Client: The target is the leucine-responsive regulatory protein from Euryarchaeota: MDEIDDAILRELQKDGRMSMAELGSMLGIAPSTVFKRIEKLKNAGILERFTIVINQKCFEHTLVAFLNVRVHPDGKPEVEEFMRSLPSILELYEVLEPGDFFVKVRVQNISELKRSVLVPLSGLPGVRDIQTIISVRKVKEQT

The starting nanobody, numbered sequentially along its chain, is: EVQLVESGGGLVQAGGSLRLSCVASGISLDGNVNAWYRQPPGNERDWVATILDEDLAYADSVKGRFTVSRDNAKNTLYLQMNSLEPEDTATYYCWDRRARIWGQGTLVTVSS

Co-folded model of the target and the binder:
């Protein structure tokens, strides 16, 4: 990845709708070159997808929680698969100590967190322990 | 000896109801996590419902039709199954987290 690729990525992070012509003009290169560079970045897996950033205030009454889920070794695949299936889980990481999984969850309230995530997970034979951290305020999130 | 024994399974027509029981011996269910699972013929065991104190959770496929409850005086976990469908046909197992044990299972067959 060179300086041109880096500049393309930076500009697309600011405005994902920039055209090949606009990027080319800004960077002093042909639009066809910009297109080829973007295709290369996509094929290499460096540019994964385009998305939007939504002001989370439009989802009033949502609650974000983080879970550290520790599992018994023989139950790890079952617990992972179960968590993959839960729509309220936004991020799921396999981590080293002190836990096995680190999970970001978004739900409407504490009751939903319990019913849709915590209680179902607690009932899985593979789960040893769940530590829950409730987010009070999102100070910064950068995509 | 710690043991879970399910009962109440049987043959029922679609739209019918059954109540399953899981009697625990050698352990107390009070303050514990208990769950119901089911294993459809030829398939893996699927989660149905979990109870932790007063908190209940259900699989989407059974919400509104099944109710899990526990009678601590009888040391018994229950699953009330209403509006049964042929897809509910399975062997039903209870699970106790503290002892990490299963019951033997009780077969429920729902005919159309």
């Amino acid at each position: 990845m060179d300086e041109i690729d880096d500049a393309i990525l930076r500009e697309l992070q600011k405005d994902g709708r920039m055209s090949m012509a606009e990027l080319g003009s800004m960077l002093g290169i042909a639009p066809s070159t910009v297109f080829k560079r973007i295709e290369k970045l996509k094929n290499a897996g460096i540019l994964e997808r385009f998305t939007i950033v939504i002001n989370q205030k439009c989802f009033e009454h949502t609650l974000v929680a983080f879970l550290n889920v520790r599992v018994h070794p023989d139950g790890k695949p079952e617990v992972e698969e179960f968590m993959r299936s839960l729509p309220s889980i936004l991020e799921l990481y396999e981590v080293l100590e002190p836990g096995d999984f680190f999970v970001k969850v978004r739900v409407q309230n504490i009751s939903e967190l319990k019913r849709s995530v915590l209680v179902p997970l607690s009932g899985l034979p593979g789960v040893r322990d769940i530590q829950t951290i409730i987010s009070v305020r999102k100070v910064k999130e950068q995509t | 000896e710690v043991q879970l024994v399910e009962s109440g399974g049987g043959l029922v027509q679609a739209g019918g109801s059954l109540r399953l029981s899981c009697v625990a011996s050698g352990i107390s269910l009070d303050g514990n996590v208990n769950a119901w699972y089911r294993q459809p013929p030829g398939n893996e065991r699927d989660w149905v419902a979990t109870i932790l104190d007063e908190d209940l959770a259900y699989a989407d496929s059974v919400k509104g039709r099944f109710t899990v409850s526990r009678d601590n005086a009888k040391n018994t976990l229950y699953l009330q199954m209403n509006s049964l469908e042929p897809e509910d046909t399975a062997t039903y197992y209870c699970w106790d987290r503290r002892a990490r044990i299963w019951g033997q299972g009780t077969l429920v067959t729902v005919s159309s």

Consultant: Every structure and every effect on binding here is a model's computed judgment of the interface, not a measurement.

Client: What does W95L/R97I do in the binder's CDR3? Trp95 rests against target Pro125, and Arg97 hydrogen-bonds to the backbone of target Arg128.

Consultant: Predicted binding is far weaker, so the starting design stays. The mutant has no reliable placement on the target. Losing either the broad ring or the hydrogen-bond donor could be responsible.

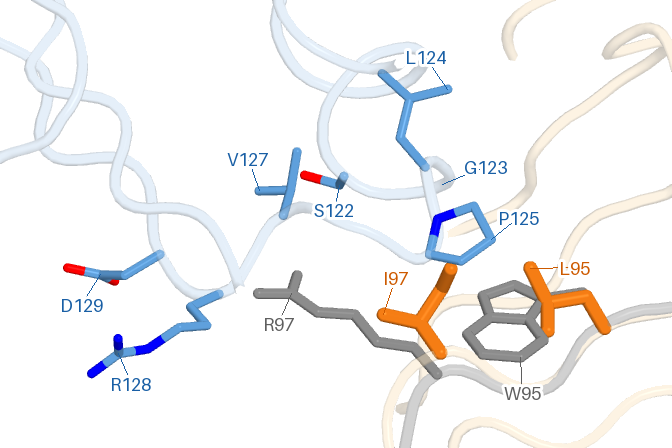
W95L/R97I is overlaid on the earlier pose near target Pro125 and Arg128, with old side chains gray, new ones orange and target residues blue. Throughout, dashed lines are the polar contacts of just the one model drawn; some don't hold up in repeat predictions, and the text doesn't count them.

Client: And N34L/L56A? Binder Asn34 in CDR1 has no steady target contact, while Leu56 in CDR2 grazes target Arg115 and Val119.

Consultant: Computed binding goes up sharply, and both swaps are carried forward. Leu34 makes no lasting contact, and Ala56 only brushes Arg115. Elsewhere, binder Asp55 now lies against Arg115, and binder Arg97 gains contact with target Ser122 and a hydrogen bond to the target's Val127 backbone. Binder Ala57 loses its contact with Val119. The benefit may come indirectly from how the loops sit, and neither swap can be credited alone.

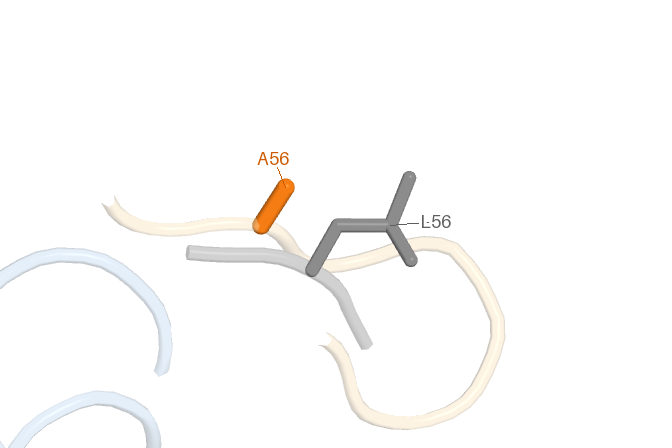
L56A is shown, with no target residue near enough to draw.

Client: What about L52Q in CDR2, where the leucine lightly touches target Val119?

Consultant: Predicted affinity is about the same, and Leu52 stays. Gln52 skims target Val119 and Ser122, while binder Arg97 loses its packing against Ser122. This position seems peripheral enough to accept a polar side chain.

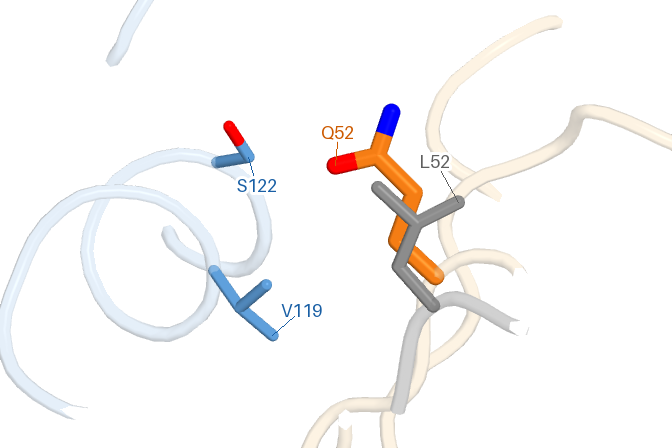
L52Q is shown beside target Val119 and Ser122.

Client: Binder Thr50 in CDR2 sits against target Val119 and Gly123. How does T50N fare?

Consultant: It underperforms badly in silico and is dropped. No dependable binding arrangement emerges. Threonine's compact, branched shape probably fits this spot in a way that asparagine's amide cannot.

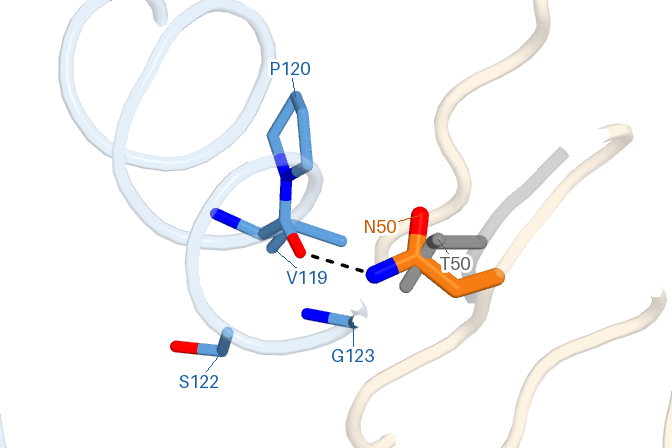
T50N is shown with target Val119, Pro120, Ser122 and Gly123.

Client: What happens with L52R/A57W? In CDR2, Leu52 brushes target Val119 and Ala57 rests on target Pro120.

Consultant: Computed binding drops steeply, so neither swap is kept. The binder's position becomes uncertain. Tryptophan may be too bulky beside Pro120, or arginine may be unwelcome near the target's positive Lys114 and Arg115.

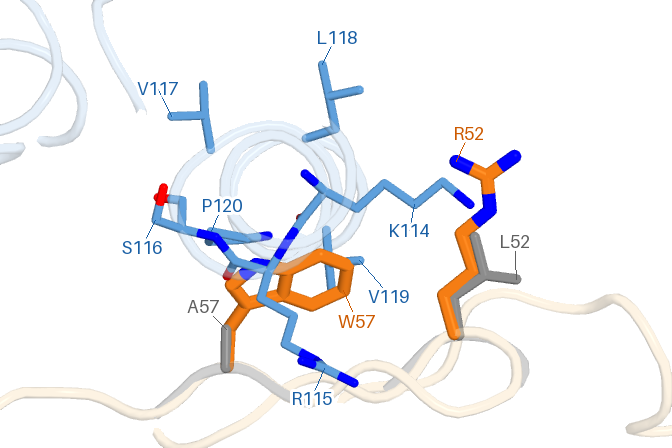
L52R/A57W is overlaid on the earlier pose along target Lys114 through Pro120.

Client: And R97N? Binder Arg97 touches target Ser122 and hydrogen-bonds to the backbone of Ser122, Val127 and Arg128.

Consultant: This swap is predicted to be very harmful, and Arg97 stays. The mutant finds no convincing pose. Asparagine can donate hydrogen bonds too, but it probably lacks the reach to bridge those backbone groups.

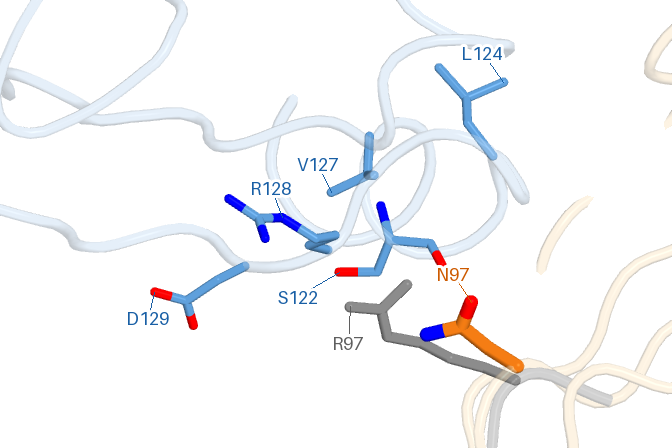
R97N is overlaid on the earlier pose near target Ser122, Val127 and Arg128.

Client: What does N32Y do in CDR1, where the asparagine makes no consistent target contact?

Consultant: Predicted affinity is far lower, so Asn32 remains. The complex is no longer modelled with confidence. Contacts don't explain this, though the asparagine may help shape its loop.

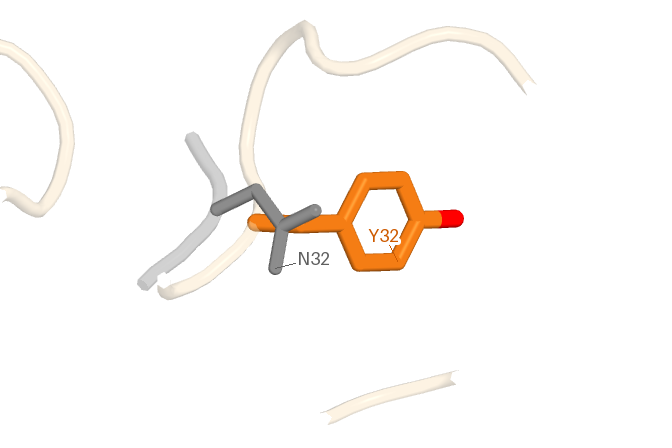
N32Y is shown, with no target residue within drawing range.

Client: How about A57G, which removes the binder methyl group lying against target Pro120?

Consultant: Predicted binding is stronger, and this becomes the best design so far. Gly57 only grazes target Arg115, Val119 and Pro120, and binder Arg97 loses its packing against target Ser122 while keeping its hydrogen bonds. The contacts offer no clear reason for the gain. Glycine's small size or backbone freedom may let CDR2 settle more comfortably.

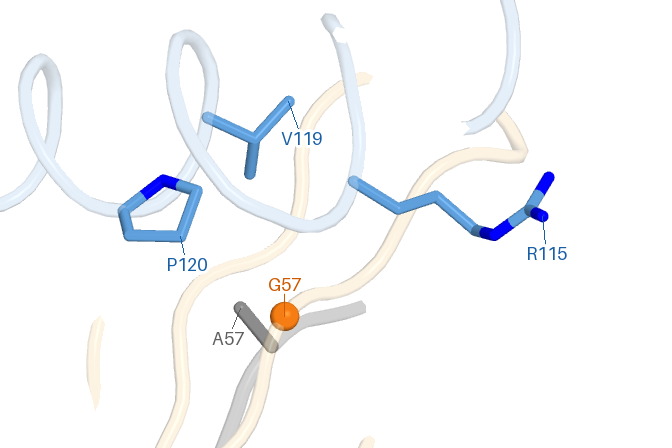
A57G is shown with target Arg115, Val119 and Pro120.

Client: What about A35T/R97L? Binder Ala35 in CDR1 just reaches target Gly123, and Arg97 bonds to the target backbone at Ser122, Val127 and Arg128.

Consultant: The pair greatly underperforms the best design so far in silico and is set aside. There is no trustworthy pose to inspect. Leucine's side chain cannot make arginine's hydrogen bonds, a likely cause given R97N, though threonine might also crowd Gly123.

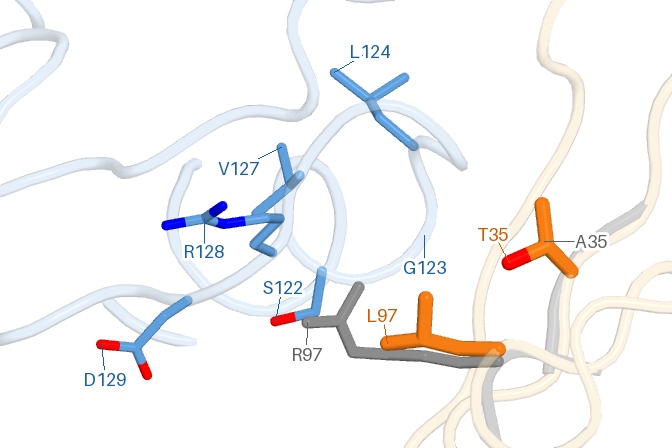
A35T/R97L is overlaid on the earlier pose near target Ser122, Gly123, Val127 and Arg128.

Client: And N32R/G57A? Binder Asn32 has no regular partner on the target, while Gly57 skims target Arg115, Val119 and Pro120.

Consultant: Computed binding goes down a long way, so Asn32 and Gly57 stay. Arg32 makes no steady contact, and Ala57 rests on Pro120 again. Binder Tyr37 and Arg97 gain packing against target Pro125 and Ser122, respectively. However, binder Asp55 loses its packing against target Lys114, and binder Arg100 loses a hydrogen bond to the Pro125 backbone. Undoing A57G probably explains part of the drop, and N32Y suggests that replacing Asn32 adds to it.

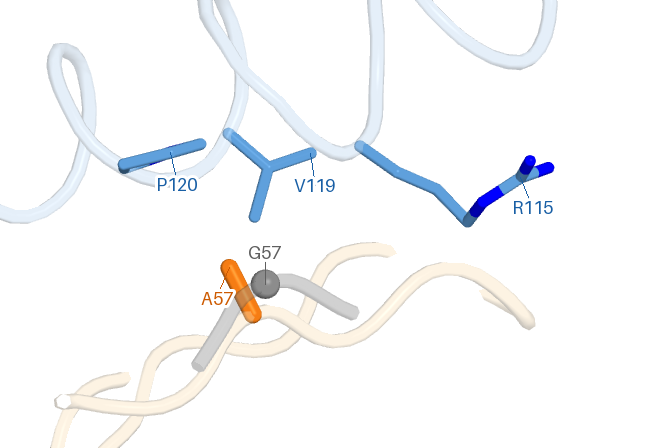
G57A is shown beside target Arg115, Val119 and Pro120.

Client: What comes of E54D/A56P in CDR2? Glu54 has no stable target contact, and Ala56 lightly meets target Arg115 and Val119.

Consultant: Predicted binding is much weaker, and both swaps are discarded. The mutant cannot be placed reliably. Proline may force an unsuitable backbone shape, but the shorter acid at position 54 could also matter.

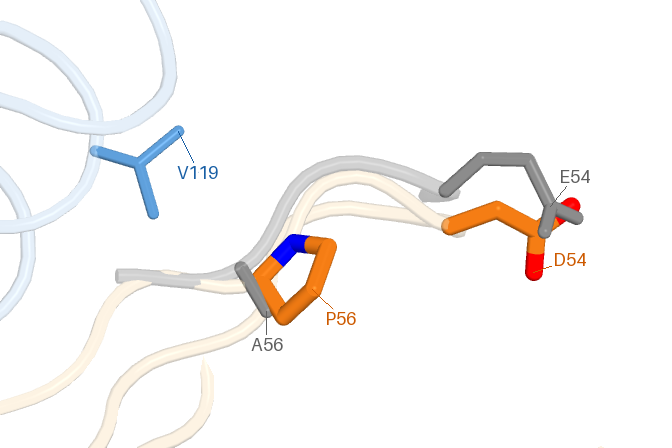
E54D/A56P is overlaid on the earlier pose near target Val119.

Client: And L52P/A56W? Binder Leu52 and Ala56 both brush target Val119, and Ala56 also grazes target Arg115.

Consultant: Together they are predicted to be very harmful, so neither is adopted. No clear docking arrangement appears. Proline could distort CDR2, or tryptophan could demand more room than the loop has.

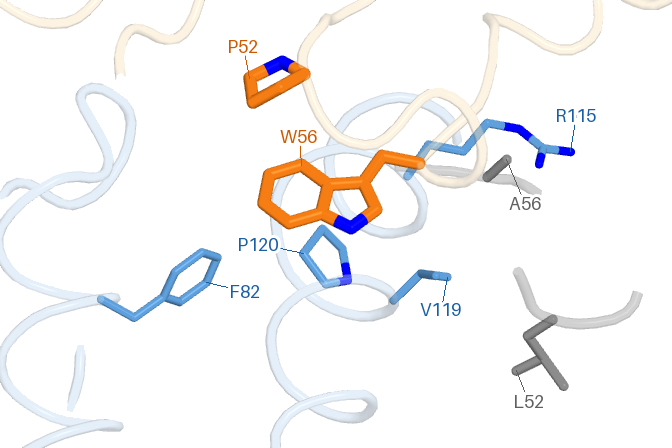
L52P/A56W is shown with target Phe82, Arg115, Val119 and Pro120.

Client: How does S28T/L52Q do? Binder Ser28 in CDR1 has no persistent target contact, and Leu52 just reaches target Val119.

Consultant: Computed binding is essentially unchanged, and the best design so far stands. Thr28 makes no steady contact either, while Gln52 sits more fully against Val119. As with L52Q alone, glutamine seems tolerated, and the closer contact brings no evident gain.

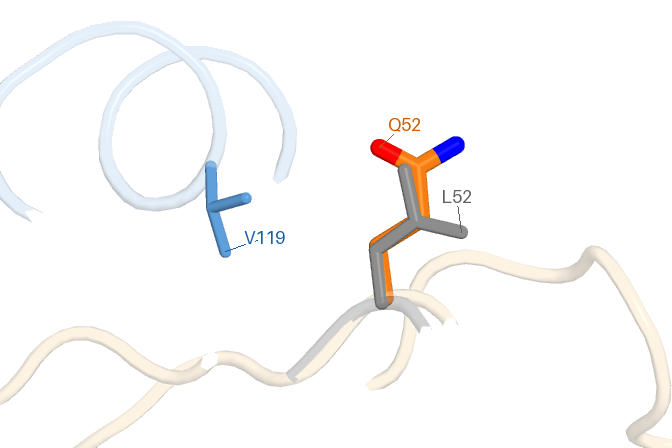
L52Q is shown next to target Val119.

Client: What about G57L/R100I? Binder Gly57 skims target Arg115, Val119 and Pro120. Arg100 in CDR3 lies against target His72 and hydrogen-bonds to it and to the target's Pro125 backbone.

Consultant: Predicted affinity is far lower, and the mutant is dropped. Its pose is too uncertain to read contacts from. Leucine may crowd a spot where glycine beats even alanine, and isoleucine cannot replace arginine's hydrogen bonds. Their shares of the loss are unknown.

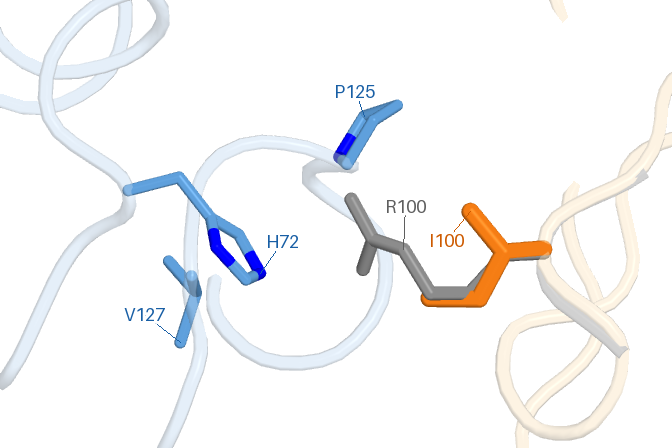
R100I is overlaid on the earlier pose near target His72, Pro125 and Val127.

Client: What does T50I do, where the binder's threonine nestles against target Val119 and Gly123?

Consultant: It underperforms severely in silico, so Thr50 stays. The binder has no well-defined placement. Isoleucine keeps the branching but adds bulk and loses the hydroxyl. Taken with T50N, this suggests that neither branching nor polarity alone is enough.

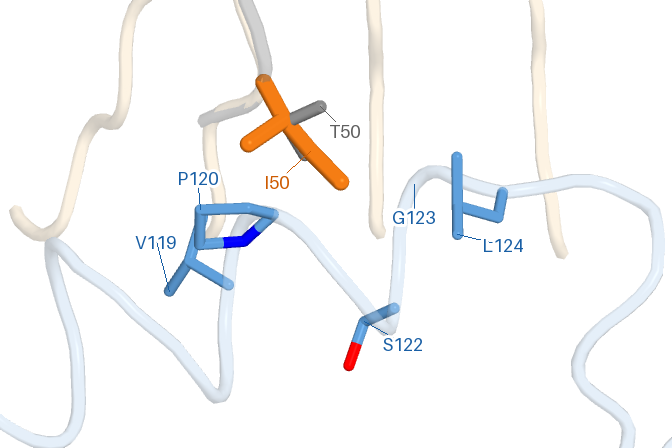
T50I is overlaid on the earlier pose near target Val119, Pro120 and Gly123.

Client: And V33I/R100A? Binder Val33 in CDR1 contacts target Ser122, while Arg100 engages target His72 and the Pro125 backbone.

Consultant: Predicted binding is weaker, and the pair is not kept. Ile33 still lies against Ser122, but Ala100 has no steady target contact. Losing arginine's interactions is the likelier cause, although no mutant separates the two swaps.

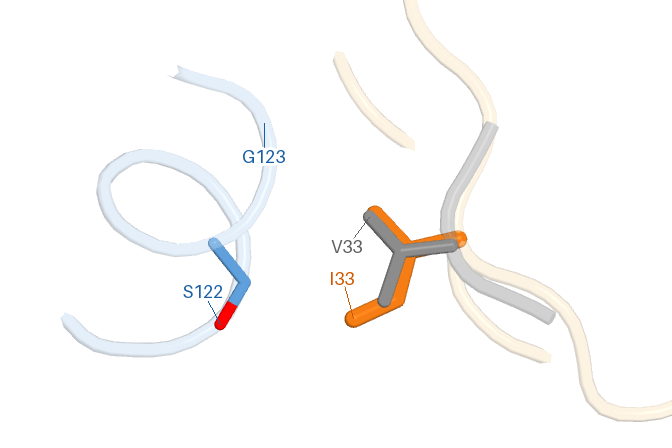
V33I is shown beside target Ser122 and Gly123.

Client: What happens with T50V/R97Y? Binder Thr50 meets target Val119 and Gly123, and Arg97 bonds to the target backbone at Ser122, Val127 and Arg128.

Consultant: Computed binding goes down sharply, so both original residues stay. No credible pose emerges. Valine nearly matches threonine's shape but lacks its hydroxyl, and tyrosine is unlikely to reproduce arginine's spread of hydrogen bonds. Either could account for the loss.

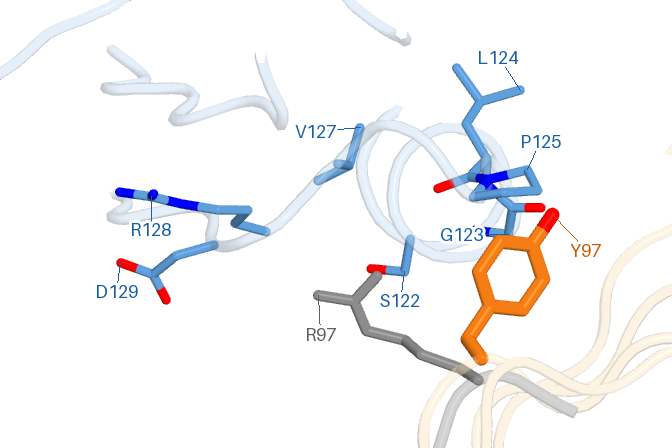
R97Y is overlaid on the earlier pose near target Ser122, Val127 and Arg128.

Client: Which design comes out best overall?

Consultant: The one carrying N34L/L56A/A57G, with far stronger predicted binding than the start and a confidently modelled interface: EVQLVESGGGLVQAGGSLRLSCVASGISLDGNVLAWYRQPPGNERDWVATILDEDAGYADSVKGRFTVSRDNAKNTLYLQMNSLEPEDTATYYCWDRRARIWGQGTLVTVSS

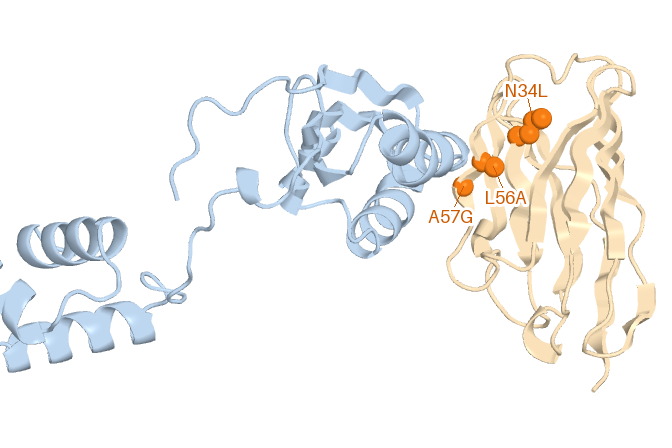
The whole final complex shows the target in pale blue and the binder in pale orange, with side chains that differ from the start as orange spheres.

Client: So what does this target want from a binder?

Consultant: The predictions favor a close fit around target Val119 to Pro125, with hydrogen bonds to the exposed backbone. In CDR3, they favor arginine's long reach at position 97, bonding to the target backbone at Ser122, Val127 and Arg128. They probably favor arginine at 100 too, against target His72 and Pro125, though that evidence comes only from paired swaps. In CDR2, they favor small, hydroxyl-bearing Thr50 against target Val119 and Gly123, and glycine at 57.

Binder aromatics supply much of the remaining modelled interface. Trp47 covers target Phe82 and Pro120, Trp95 and Trp102 meet target Pro125, and Tyr37 bonds to the target's Gly123 backbone. Binder Asp55 forms a salt bridge with target Lys114, and binder Val33 contacts target Ser122. None of these is swapped alone, so their importance is inferred from contacts.

The predictions also favor binder Leu34 and Ala56 as a pair, and tolerate glutamine at 52. They argue against replacing Arg97, Thr50 or Asn32, even though Asn32 has no steady target contact. On the evidence of paired swaps, they also discourage prolines at 52 or 56 and bulky side chains at 56 or 57.